Client: The target is a Phage-Barnase-EndoU-ColicinE5/D-RelE like nuclease 2 domain-containing protein from Bacteroidota, possibly just one domain of it: MNTTKSITGKTIRLTDERWLLMVEGHPEMAGHLHDVLLTVAAPDIVLQGSADELLAATYNRADKLLVVVYKETECDGFILTAYFTKRIDKILKRKIVWQK

My starting antibody Fv is: VH: QVQLVQSGGEVKKPGASVKVSCKASGYSSSSLLISWVRQAPGQGLEWMGWILARFDAANYEQKFQGRVTMTTDTSTGTAYMELRSLTSDDTAVYYCARPPEQTPGKPATFIFAVWGQGTTVTVSS VL: DIQLTQSPDSLAVSLGERATINCKSSQSLFLSSLQQTLLAWYQQKPGQPPKLLIYWASTRASGVPDRFSGSGSGTDFTLTISSLQAEDVAVYYCQQSGGTSVTFGGGTKVDIK

In silico complex, binder last:
């Protein structure tokens, strides 16, 4: 079980099983577990997802954004997925809910 | 103390452009998110859009799309709003505003805690 | 596109009495991703920029006297000044950020009777 804290102060969970499934589906995420947890805890920006999820994002390299999709409940939350993208313009079309 | 200091008032003719500056001082954050809000004489407040310096990105309210350009100069901590093709309907006080410094547990991106003093733009023939 | 309707347009209240200002939105301002209601209140005195009073419908901003309180949820919101003082003469605006655009209410002018 891996945990981090979101920008609202809630504990956000990522199970070892979920992480392994994420890496299986997204091999480029291998080795980035700490980057994923840190992105939720200390993002550059947080945006509204399509429904009730949130997108935490950081620049980890030039021209590339690590995006972590997570959901908050009343008391805690959990990570749904993560990916890298160069399409920063598309991400910023979403509603900004927090920025560093 | 965080302050937003705007450029002085301007008188313009119809068809001209105006560029208003907004300098942040006492700023402790590495990021600058500025909204622009205007107020016509005797009228309410009208949000025009935002600029976010960290991502060099802006978003404009639809009625201003095509007439407004918002930029930043990160070396001076200054935001700019340029409004083109002015008409008498653009006569207003123009404010820049920003959220409080972001802290954990308190997301407040479009809560305007700090305002500039306002810049009066008068458009008359 | 979310519209805000304030009422009344103006009111006159005796010094020390209670002033009540209403704001109604065309849509719910509750954002489920944050579990927060995205409504704010501002005070504006002549020749000055607006000053933040209340955010998240009911949270008082730093330095704002406790005679100012906000209440409501969903689409119906109220700003209350429990004991009006001379320095409270101003125009009051509600503001939403629940949608992609920010909008303000039309304002309510508060005067001493």
């Amino acid at each position: 079980m891996n945990t981090t804290k979101s920008i609202t102060g809630k504990t956000i969970r990522l199970t070892d099983e979920r992480w392994l499934l994420m890496v299986e589906g997204h091999p480029e995420m291998a080795g980035h577990l700490h980057d994923v947890l840190l992105t939720v805890a200390a993002p550059d920006i947080v945006l509204q997802g399509s429904a009730d999820e949130l997108l935490a994002a950081t620049y980890n390299r030039a021209d590339k954004l690590l995006v972590v999709v997570y959901k908050e409940t009343e008391c805690d939350g959990f990570i749904l997925t993560a990916y890298f993208t160069k399409r920063i313009d598309k991400i910023l079309k979403r509603k900004i809910v927090w920025q560093k | 103390q965080v302050q937003l200091v705007q450029s002085g008032g301007e008188v313009k003719k119809p068809g001209a452009s105006v560029k208003v500056s907004c300098k942040a001082s006492g700023y402790s954050s590495s990021s600058l998110l500025i909204s622009w809000v205007r107020q016509a004489p005797g009228q309410g407040l009208e949000w025009m859009g935002w600029i976010l310096a960290r991502f060099d990105a802006a978003n404009y309210e639809q009625k201003f799309q095509g007439r407004v350009t918002m930029t930043t100069d990160t070396s001076t901590g200054t935001a700019y709003m340029e409004l083109r093709s002015l008409t008498s309907d653009d006569t207003a006080v123009y404010y820049c505003a920003r959220p409080p410094e972001q802290t954990p547990g308190k997301p407040a991106t479009f809560i305007f805690a700090v305002w500039g003093q306002g810049t009066t733009v008068t458009v008359s023939s | 596109d979310i519209q805000l309707t304030q009422s009344p347009d103006s009111l006159a209240v005796s010094l020390g009495e209670r002033a009540t200002i209403n704001c109604k939105s065309s849509q719910s301002l509750f954002l489920s991703s944050l579990q927060q209601t995205l409504l704010a209140w501002y005070q504006q005195k002549p020749g000055q920029p607006p000053k933040l009073l209340i955010y998240w419908a009911s949270t008082r901003a730093s330095g704002v006297p406790d005679r100012f309180s906000g209440s409501g949820s969903g689409t119906d919101f109220t700003l209350t000044i429990s004991s009006l003082q001379a320095e409270d003469v101003a125009v009051y605006y509600c503001q939403q950020s629940g949608g992609t655009s920010v909008t303000f209410g039309g304002g309510t002018k508060v005067d001493i009777k």

Where does it sit?

Consultant: All structures and outcomes here come from computation, with no experimental measurement. H: and L: mark the antibody's heavy and light chains, each numbered sequentially, and unprefixed residues are the target's.

The site centres on the target's tail, Lys95 to Gln99. CDR-H3 lies along Trp98 and reaches Ile7. In CDR-H2, H:Phe55 rests against Ile45, Tyr59, Leu65 and Leu92, and H:Arg54 pairs with Asp44. CDR-L1 covers Gln48, Asp52, Leu54 and Val97, while CDR-L3 meets Lys95. Each mutant is built on and compared with the working design, the best so far.

Client: Quick check on H:Pro104 to Arg with H:Thr109 to Glu: gain, loss or wash?

Consultant: A predicted gain, so this becomes the working design. In CDR-H3, proline only grazes Ile7, whereas arginine hydrogen-bonds to the backbone of Ser6 and Ala41. H:Glu109 gives up threonine's bonds to the Val97 and Trp98 backbone but lies against Ile96 and Trp98. H:Phe110 also gains contact with Ile96, and L:Leu31 with Gln48. Arginine's reach plausibly helps, though the two substitutions can't be separated.

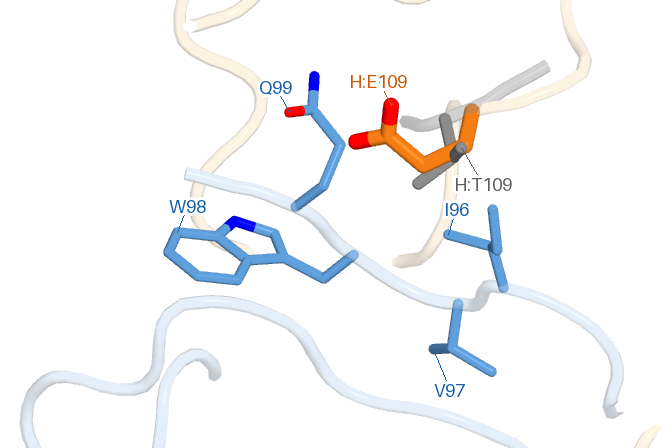
H:Thr109 to Glu beside Ile96, Val97, Trp98 and Gln99, with the old side chain gray, the new one orange and target residues blue. In every panel, a dashed line is a polar contact in that particular model; only those that persist from model to model count as bonds in the text.

Client: What's the binding outcome of H:Ser31 to Asn, H:Gly105 to Ile and L:Ser97 to Asp?

Consultant: A predicted reduction, so none is kept. H:Asn31 adds contact with Lys100, and L:Asp97 forms a salt bridge with Lys95. But H:Ile105 loses glycine's backbone-to-backbone hydrogen bond with Ile7. A branched side chain may distort that turn of CDR-H3, outweighing the additions.

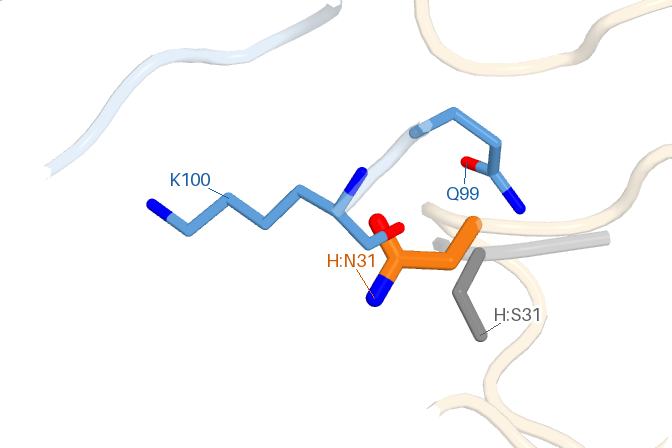
H:Ser31 to Asn, with Gln99 and Lys100.

Client: What do H:Asn59 to Tyr and L:Leu31 to Gln do to the strength of the complex?

Consultant: They weaken it in the prediction and are dropped. H:Tyr59 loses asparagine's faint contact with Leu92 and Lys93. L:Gln31 hydrogen-bonds to Gln48, but no longer nestles against Gln48 and Lys95 as leucine does. An exposed hydrogen bond competes with water and may not repay that loss.

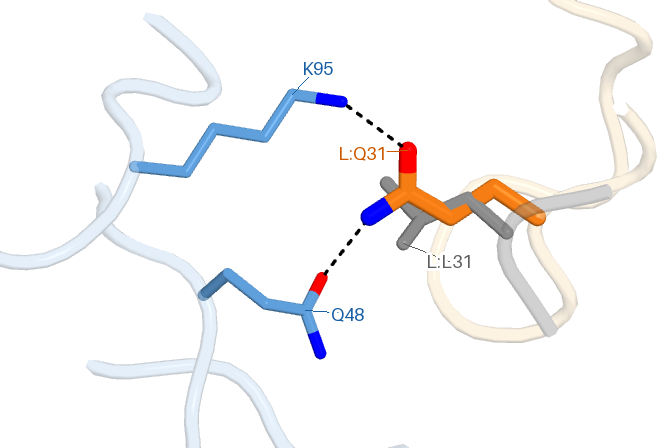
L:Leu31 to Gln, with Gln48 and Lys95.

Client: Judge H:Leu33 to Met, H:Asn59 to Asp and L:Gly99 to Phe: does binding drop?

Consultant: Yes, predicted binding drops sharply, and the antibody can't be placed reliably. In the working design H:Leu33 leans on Gln99, while the other two only skim Leu92, Lys93 and Lys95. With no new contacts to read, the cause stays open.

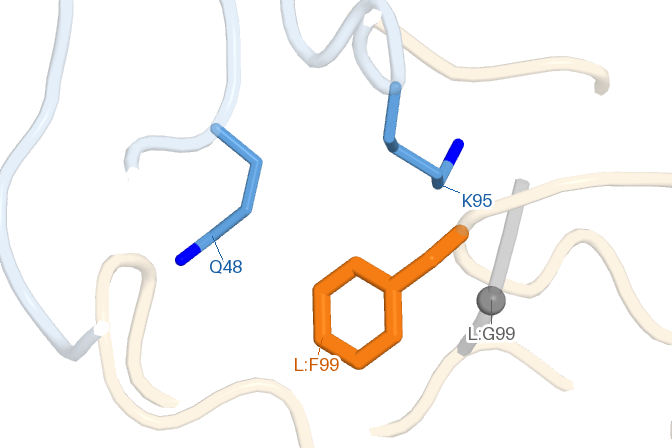
L:Gly99 to Phe, with Gln48 and Lys95.

Client: In your view, is H:Leu33 to Thr with L:Ser32 to His a gain or a loss?

Consultant: Seemingly a large loss, with no dependable modelled complex. Threonine is shorter and more polar than the leucine against Gln99, and histidine adds bulk near Asp52. Both mutants that replace H:Leu33 fare badly, which suggests it matters, though neither isolates it.

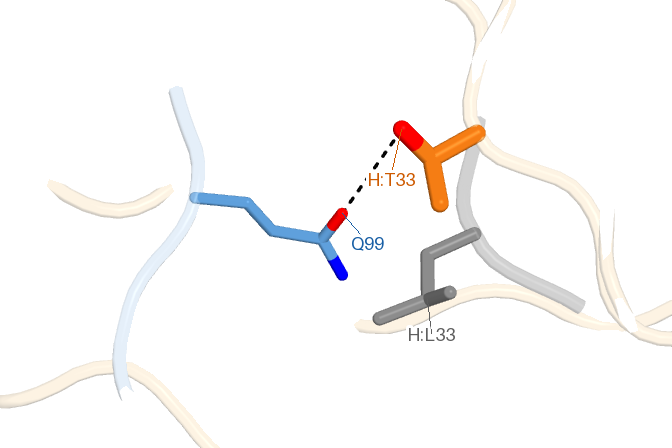
H:Leu33 to Thr, with Gln99.

Client: Is L:Ser33 to Leu with L:Leu34 to Arg worth synthesizing for tighter binding?

Consultant: No, it is predicted to bind far worse, and its position on the target is uncertain. L:Ser33 fits against Asp52 and Leu54 and hydrogen-bonds to Gln48, which leucine's side chain cannot do. Arginine puts a charge where L:Leu34 meets the nonpolar Val97. Either could be costly.

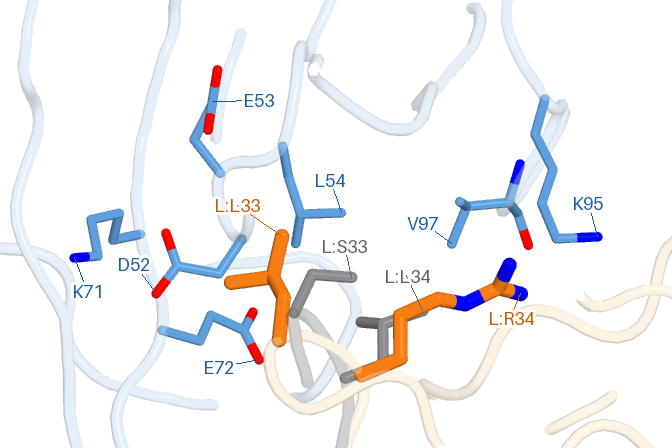
L:Ser33 to Leu and L:Leu34 to Arg, overlaid on the earlier design's pose near Asp52, Leu54 and Val97.

Client: H:Arg104 to Gly, L:Leu34 to Val and L:Gly99 to Leu: gain, loss or wash?

Consultant: A heavy predicted loss, again without a trustworthy placement. Glycine has no side chain to bond to Ser6 and Ala41, valine may fall short of Val97, and leucine adds bulk beside Lys95. Their shares are unknown.

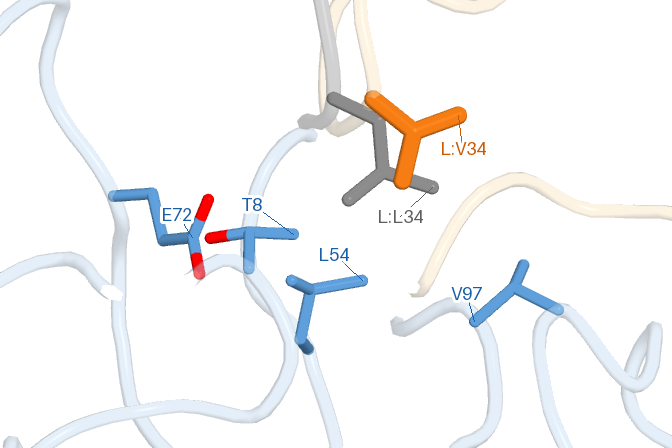
L:Leu34 to Val, with Thr8, Leu54, Glu72 and Val97.

Client: What comes of H:Pro99 to Gly, H:Arg104 to Tyr and L:Gly99 to Thr?

Consultant: A predicted improvement, and all three enter the working design. H:Tyr104 gives up the bond to Ser6 but still bonds to the Ala41 backbone and lays its ring against Ile7. H:Pro107 gains contact with Thr8, while H:Glu109 leaves Ile96. H:Gly99, like the proline, has no lasting target contact, and L:Thr99 still only brushes Lys95. A more flexible CDR-H3 base might contribute, but no substitution earns sole credit.

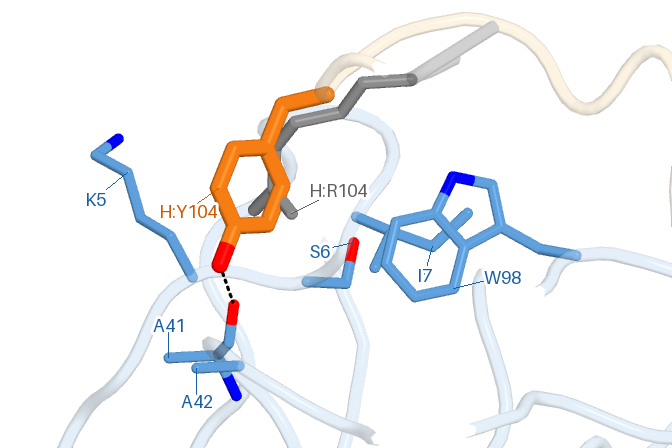
H:Arg104 to Tyr, with Lys5, Ser6, Ile7 and Ala41.

Client: How do H:Arg54 to Pro, H:Thr103 to Ala and L:Ser97 to Arg affect the complex?

Consultant: They are predicted to weaken it greatly, leaving no clear binding arrangement. Proline removes the salt bridge to Asp44 and could bend CDR-H2, while L:Arg97 brings a positive charge toward Lys95. Both look likelier causes than trimming H:Thr103, which hardly reaches Trp98.

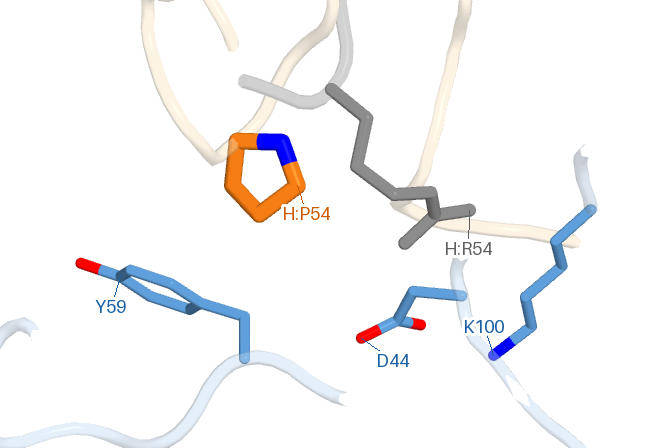
H:Arg54 to Pro, with Asp44, Tyr59 and Lys100.

Client: Does binding drop with L:Leu31 to Glu and L:Ser33 to Ile?

Consultant: Yes, steeply in the model, which finds no convincing fit. Glutamate replaces the leucine lying against Gln48 and Lys95, and isoleucine may crowd Asp52 and Leu54. Any attraction between glutamate and Lys95 seems insufficient to compensate.

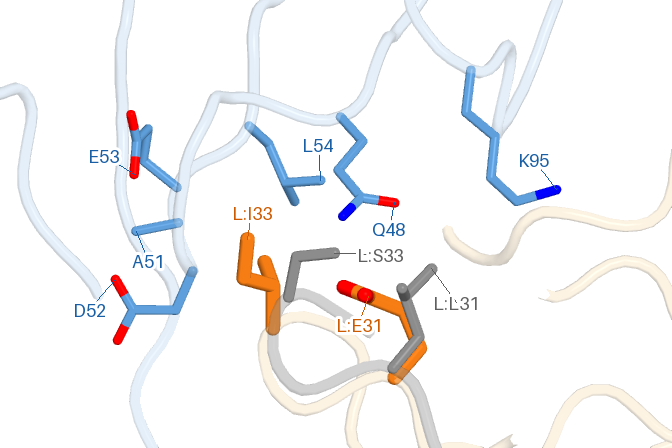
L:Ser33 to Ile and L:Leu31 to Glu, overlaid on the earlier design's pose near Gln48, Asp52, Leu54 and Lys95.

Client: Would you call H:Phe55 to Ile with H:Arg98 to Asn a gain or a loss?

Consultant: A large predicted loss. Isoleucine keeps Tyr59 and Leu92 but misses Ile45 and Leu65, so this hydrophobic patch probably needs the breadth of a ring. H:Asn98 loses arginine's marginal contact with Gln99, and H:Leu52 also comes away from Gln99, so loop support may suffer too.

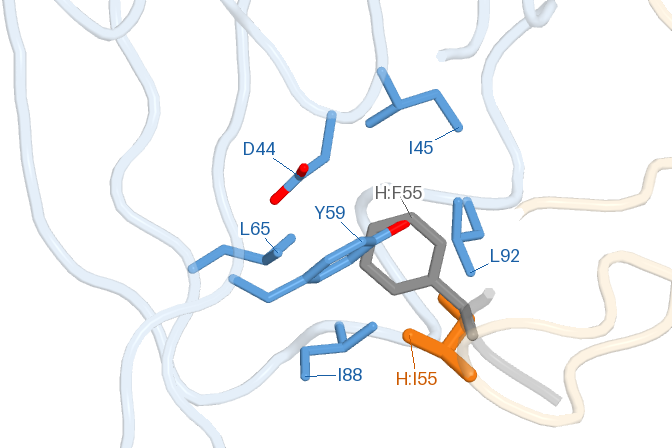
H:Phe55 to Ile, with Ile45, Tyr59, Leu65 and Leu92.

Client: Is H:Tyr104 to Arg with L:Ser97 to Asp worth making?

Consultant: Likely yes: predicted binding improves, and both join the working design. Arginine trades tyrosine's contact with Ile7 for hydrogen bonds to the backbone of Lys5 and Ser6, and keeps the one to Ala41. L:Asp97 retains the backbone bond to Lys95, without a salt bridge here, and H:Glu109 loses contact with Val97.

Both residues also appear in earlier changes that go the other way, with arginine giving way to tyrosine in a gain and aspartate featuring in a loss. Grouped outcomes therefore say little about any one member.

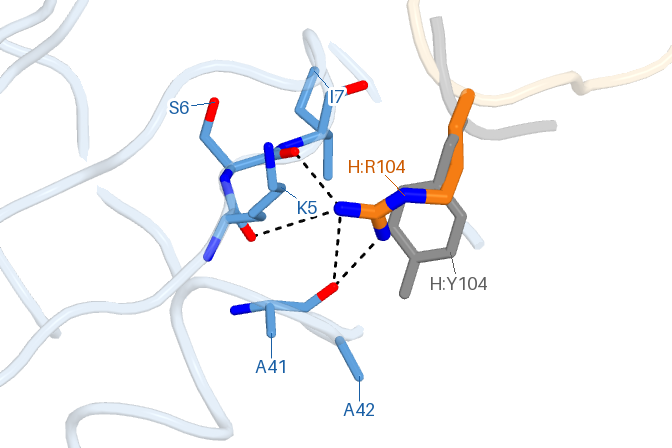
H:Tyr104 to Arg, with Lys5, Ser6, Ile7 and Ala41.

Client: Quick check on L:Leu34 to Gly with L:Gly98 to Val: which way does it go?

Consultant: A predicted loss, so neither stays. Glycine abandons Val97, and valine only skims Gln48 and Lys95. L:Asp97 gains a salt bridge to Lys95, but H:Gly105 and H:Pro107 let go of Ile7, and H:Gln102 loses its bond to Trp98. Light-chain changes can apparently unsettle CDR-H3.

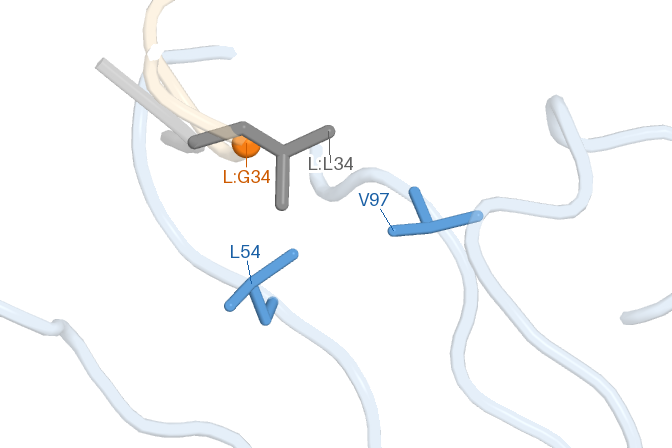
L:Leu34 to Gly, with Leu54 and Val97.

Client: What's the outcome of L:Leu34 to Phe with L:Leu38 to Val?

Consultant: Predicted binding falls, and both are dropped. Phenylalanine reaches Thr8 and Leu54 as well as Val97, while valine loses a slight touch on Lys95. The same salt bridge appears and the same CDR-H3 contacts vanish. Leucine may be the size that lets both loops sit well.

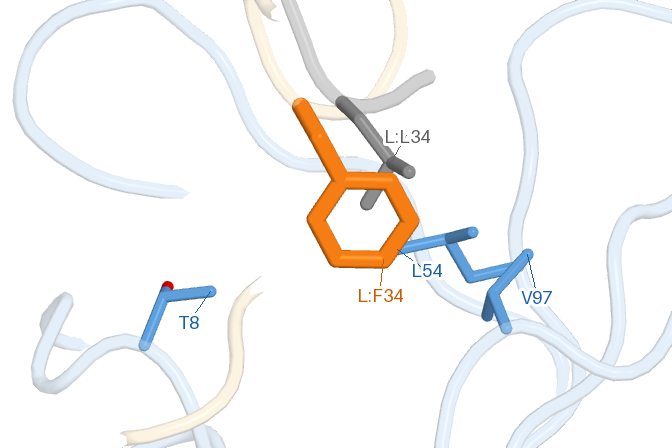
L:Leu34 to Phe, with Thr8, Leu54 and Val97.

Client: What do H:Leu52 to Glu and L:Thr99 to Tyr do to the complex?

Consultant: They weaken it severely in the prediction, and no reliable arrangement emerges. Glutamate puts a charge where leucine shelters against Gln99, and tyrosine adds a ring beside Lys95. Every mutant with a bulky residue at L:99 does very poorly, though always alongside other changes.

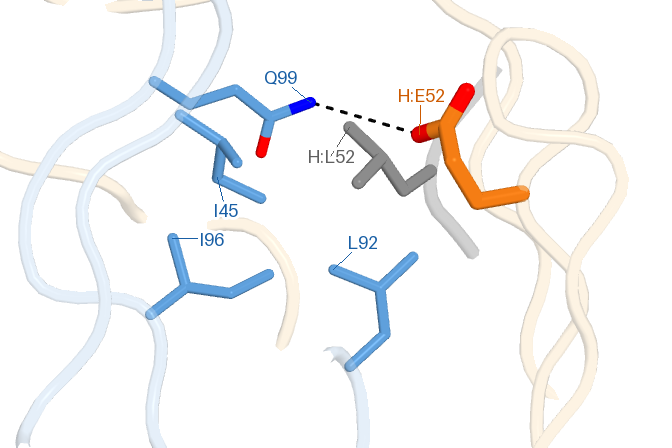
H:Leu52 to Glu, with Ile45, Leu92, Ile96 and Gln99.

Client: Judge H:Gln102 to Ser with H:Ile111 to Val: does binding drop?

Consultant: No, predicted binding climbs, and both are kept. Serine gives up glutamine's hydrogen bond and close contact with Trp98, and neither residue at H:111 holds on to the target. The contacts don't explain this gain.

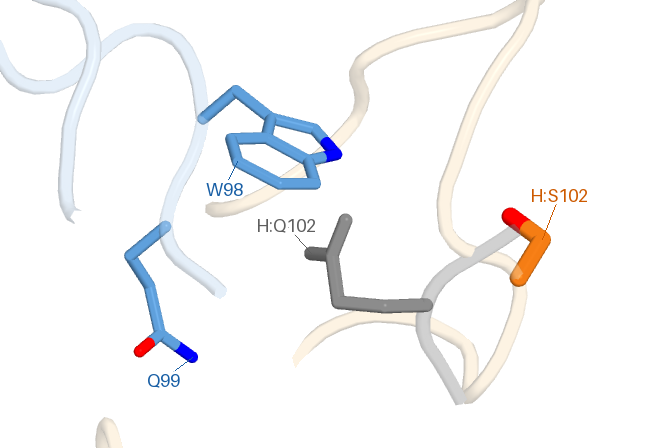
H:Gln102 to Ser, with Trp98 and Gln99.

Client: Which design is best overall?

Consultant: That last mutant, which has a confidently modelled interface and is predicted to bind far better than the start. It carries H:Gly99, H:Ser102, H:Arg104, H:Glu109, H:Val111, L:Asp97 and L:Thr99: VH: QVQLVQSGGEVKKPGASVKVSCKASGYSSSSLLISWVRQAPGQGLEWMGWILARFDAANYEQKFQGRVTMTTDTSTGTAYMELRSLTSDDTAVYYCARGPESTRGKPAEFVFAVWGQGTTVTVSS VL: DIQLTQSPDSLAVSLGERATINCKSSQSLFLSSLQQTLLAWYQQKPGQPPKLLIYWASTRASGVPDRFSGSGSGTDFTLTISSLQAEDVAVYYCQQDGTTSVTFGGGTKVDIK

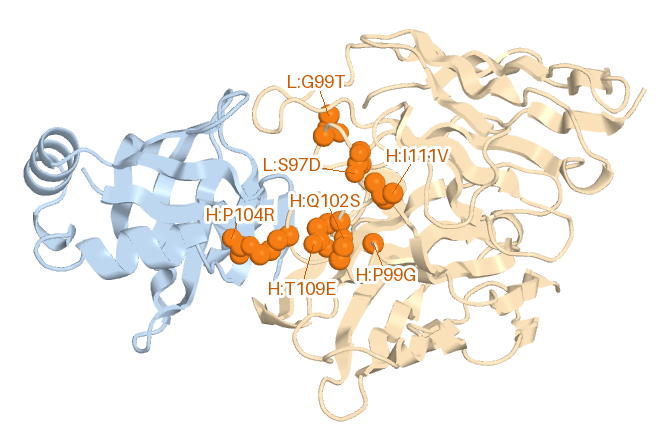
The whole final complex, with the target pale blue, the antibody pale orange and side chains that differ from the start as orange spheres.

Client: So what does this target want from a binder?

Consultant: The predictions favor a CDR-H3 that spans both ends of the target chain. That means a long hydrogen-bond donor at H:104, such as arginine, for the backbone at Lys5, Ser6 and Ala41, glycine at H:105 to pair with Ile7, and H:Pro107, H:Glu109 and H:Phe110 along Ile96 to Gln99.

They also favor an aromatic H:55 on the Ile45, Tyr59, Leu65 and Leu92 patch, a positive H:54 for Asp44, and leucines at H:33 and H:52 against Gln99. On the light chain, they favor leucine at L:31 and L:34, a small polar L:33, and serine or aspartate at L:97 beside Lys95.

With the caution that every substitution comes in a group, avoid charges in place of those leucines, bulk at L:33 or L:99, a positive residue facing Lys95, and new contacts that cost CDR-H3 its hold on Ile7.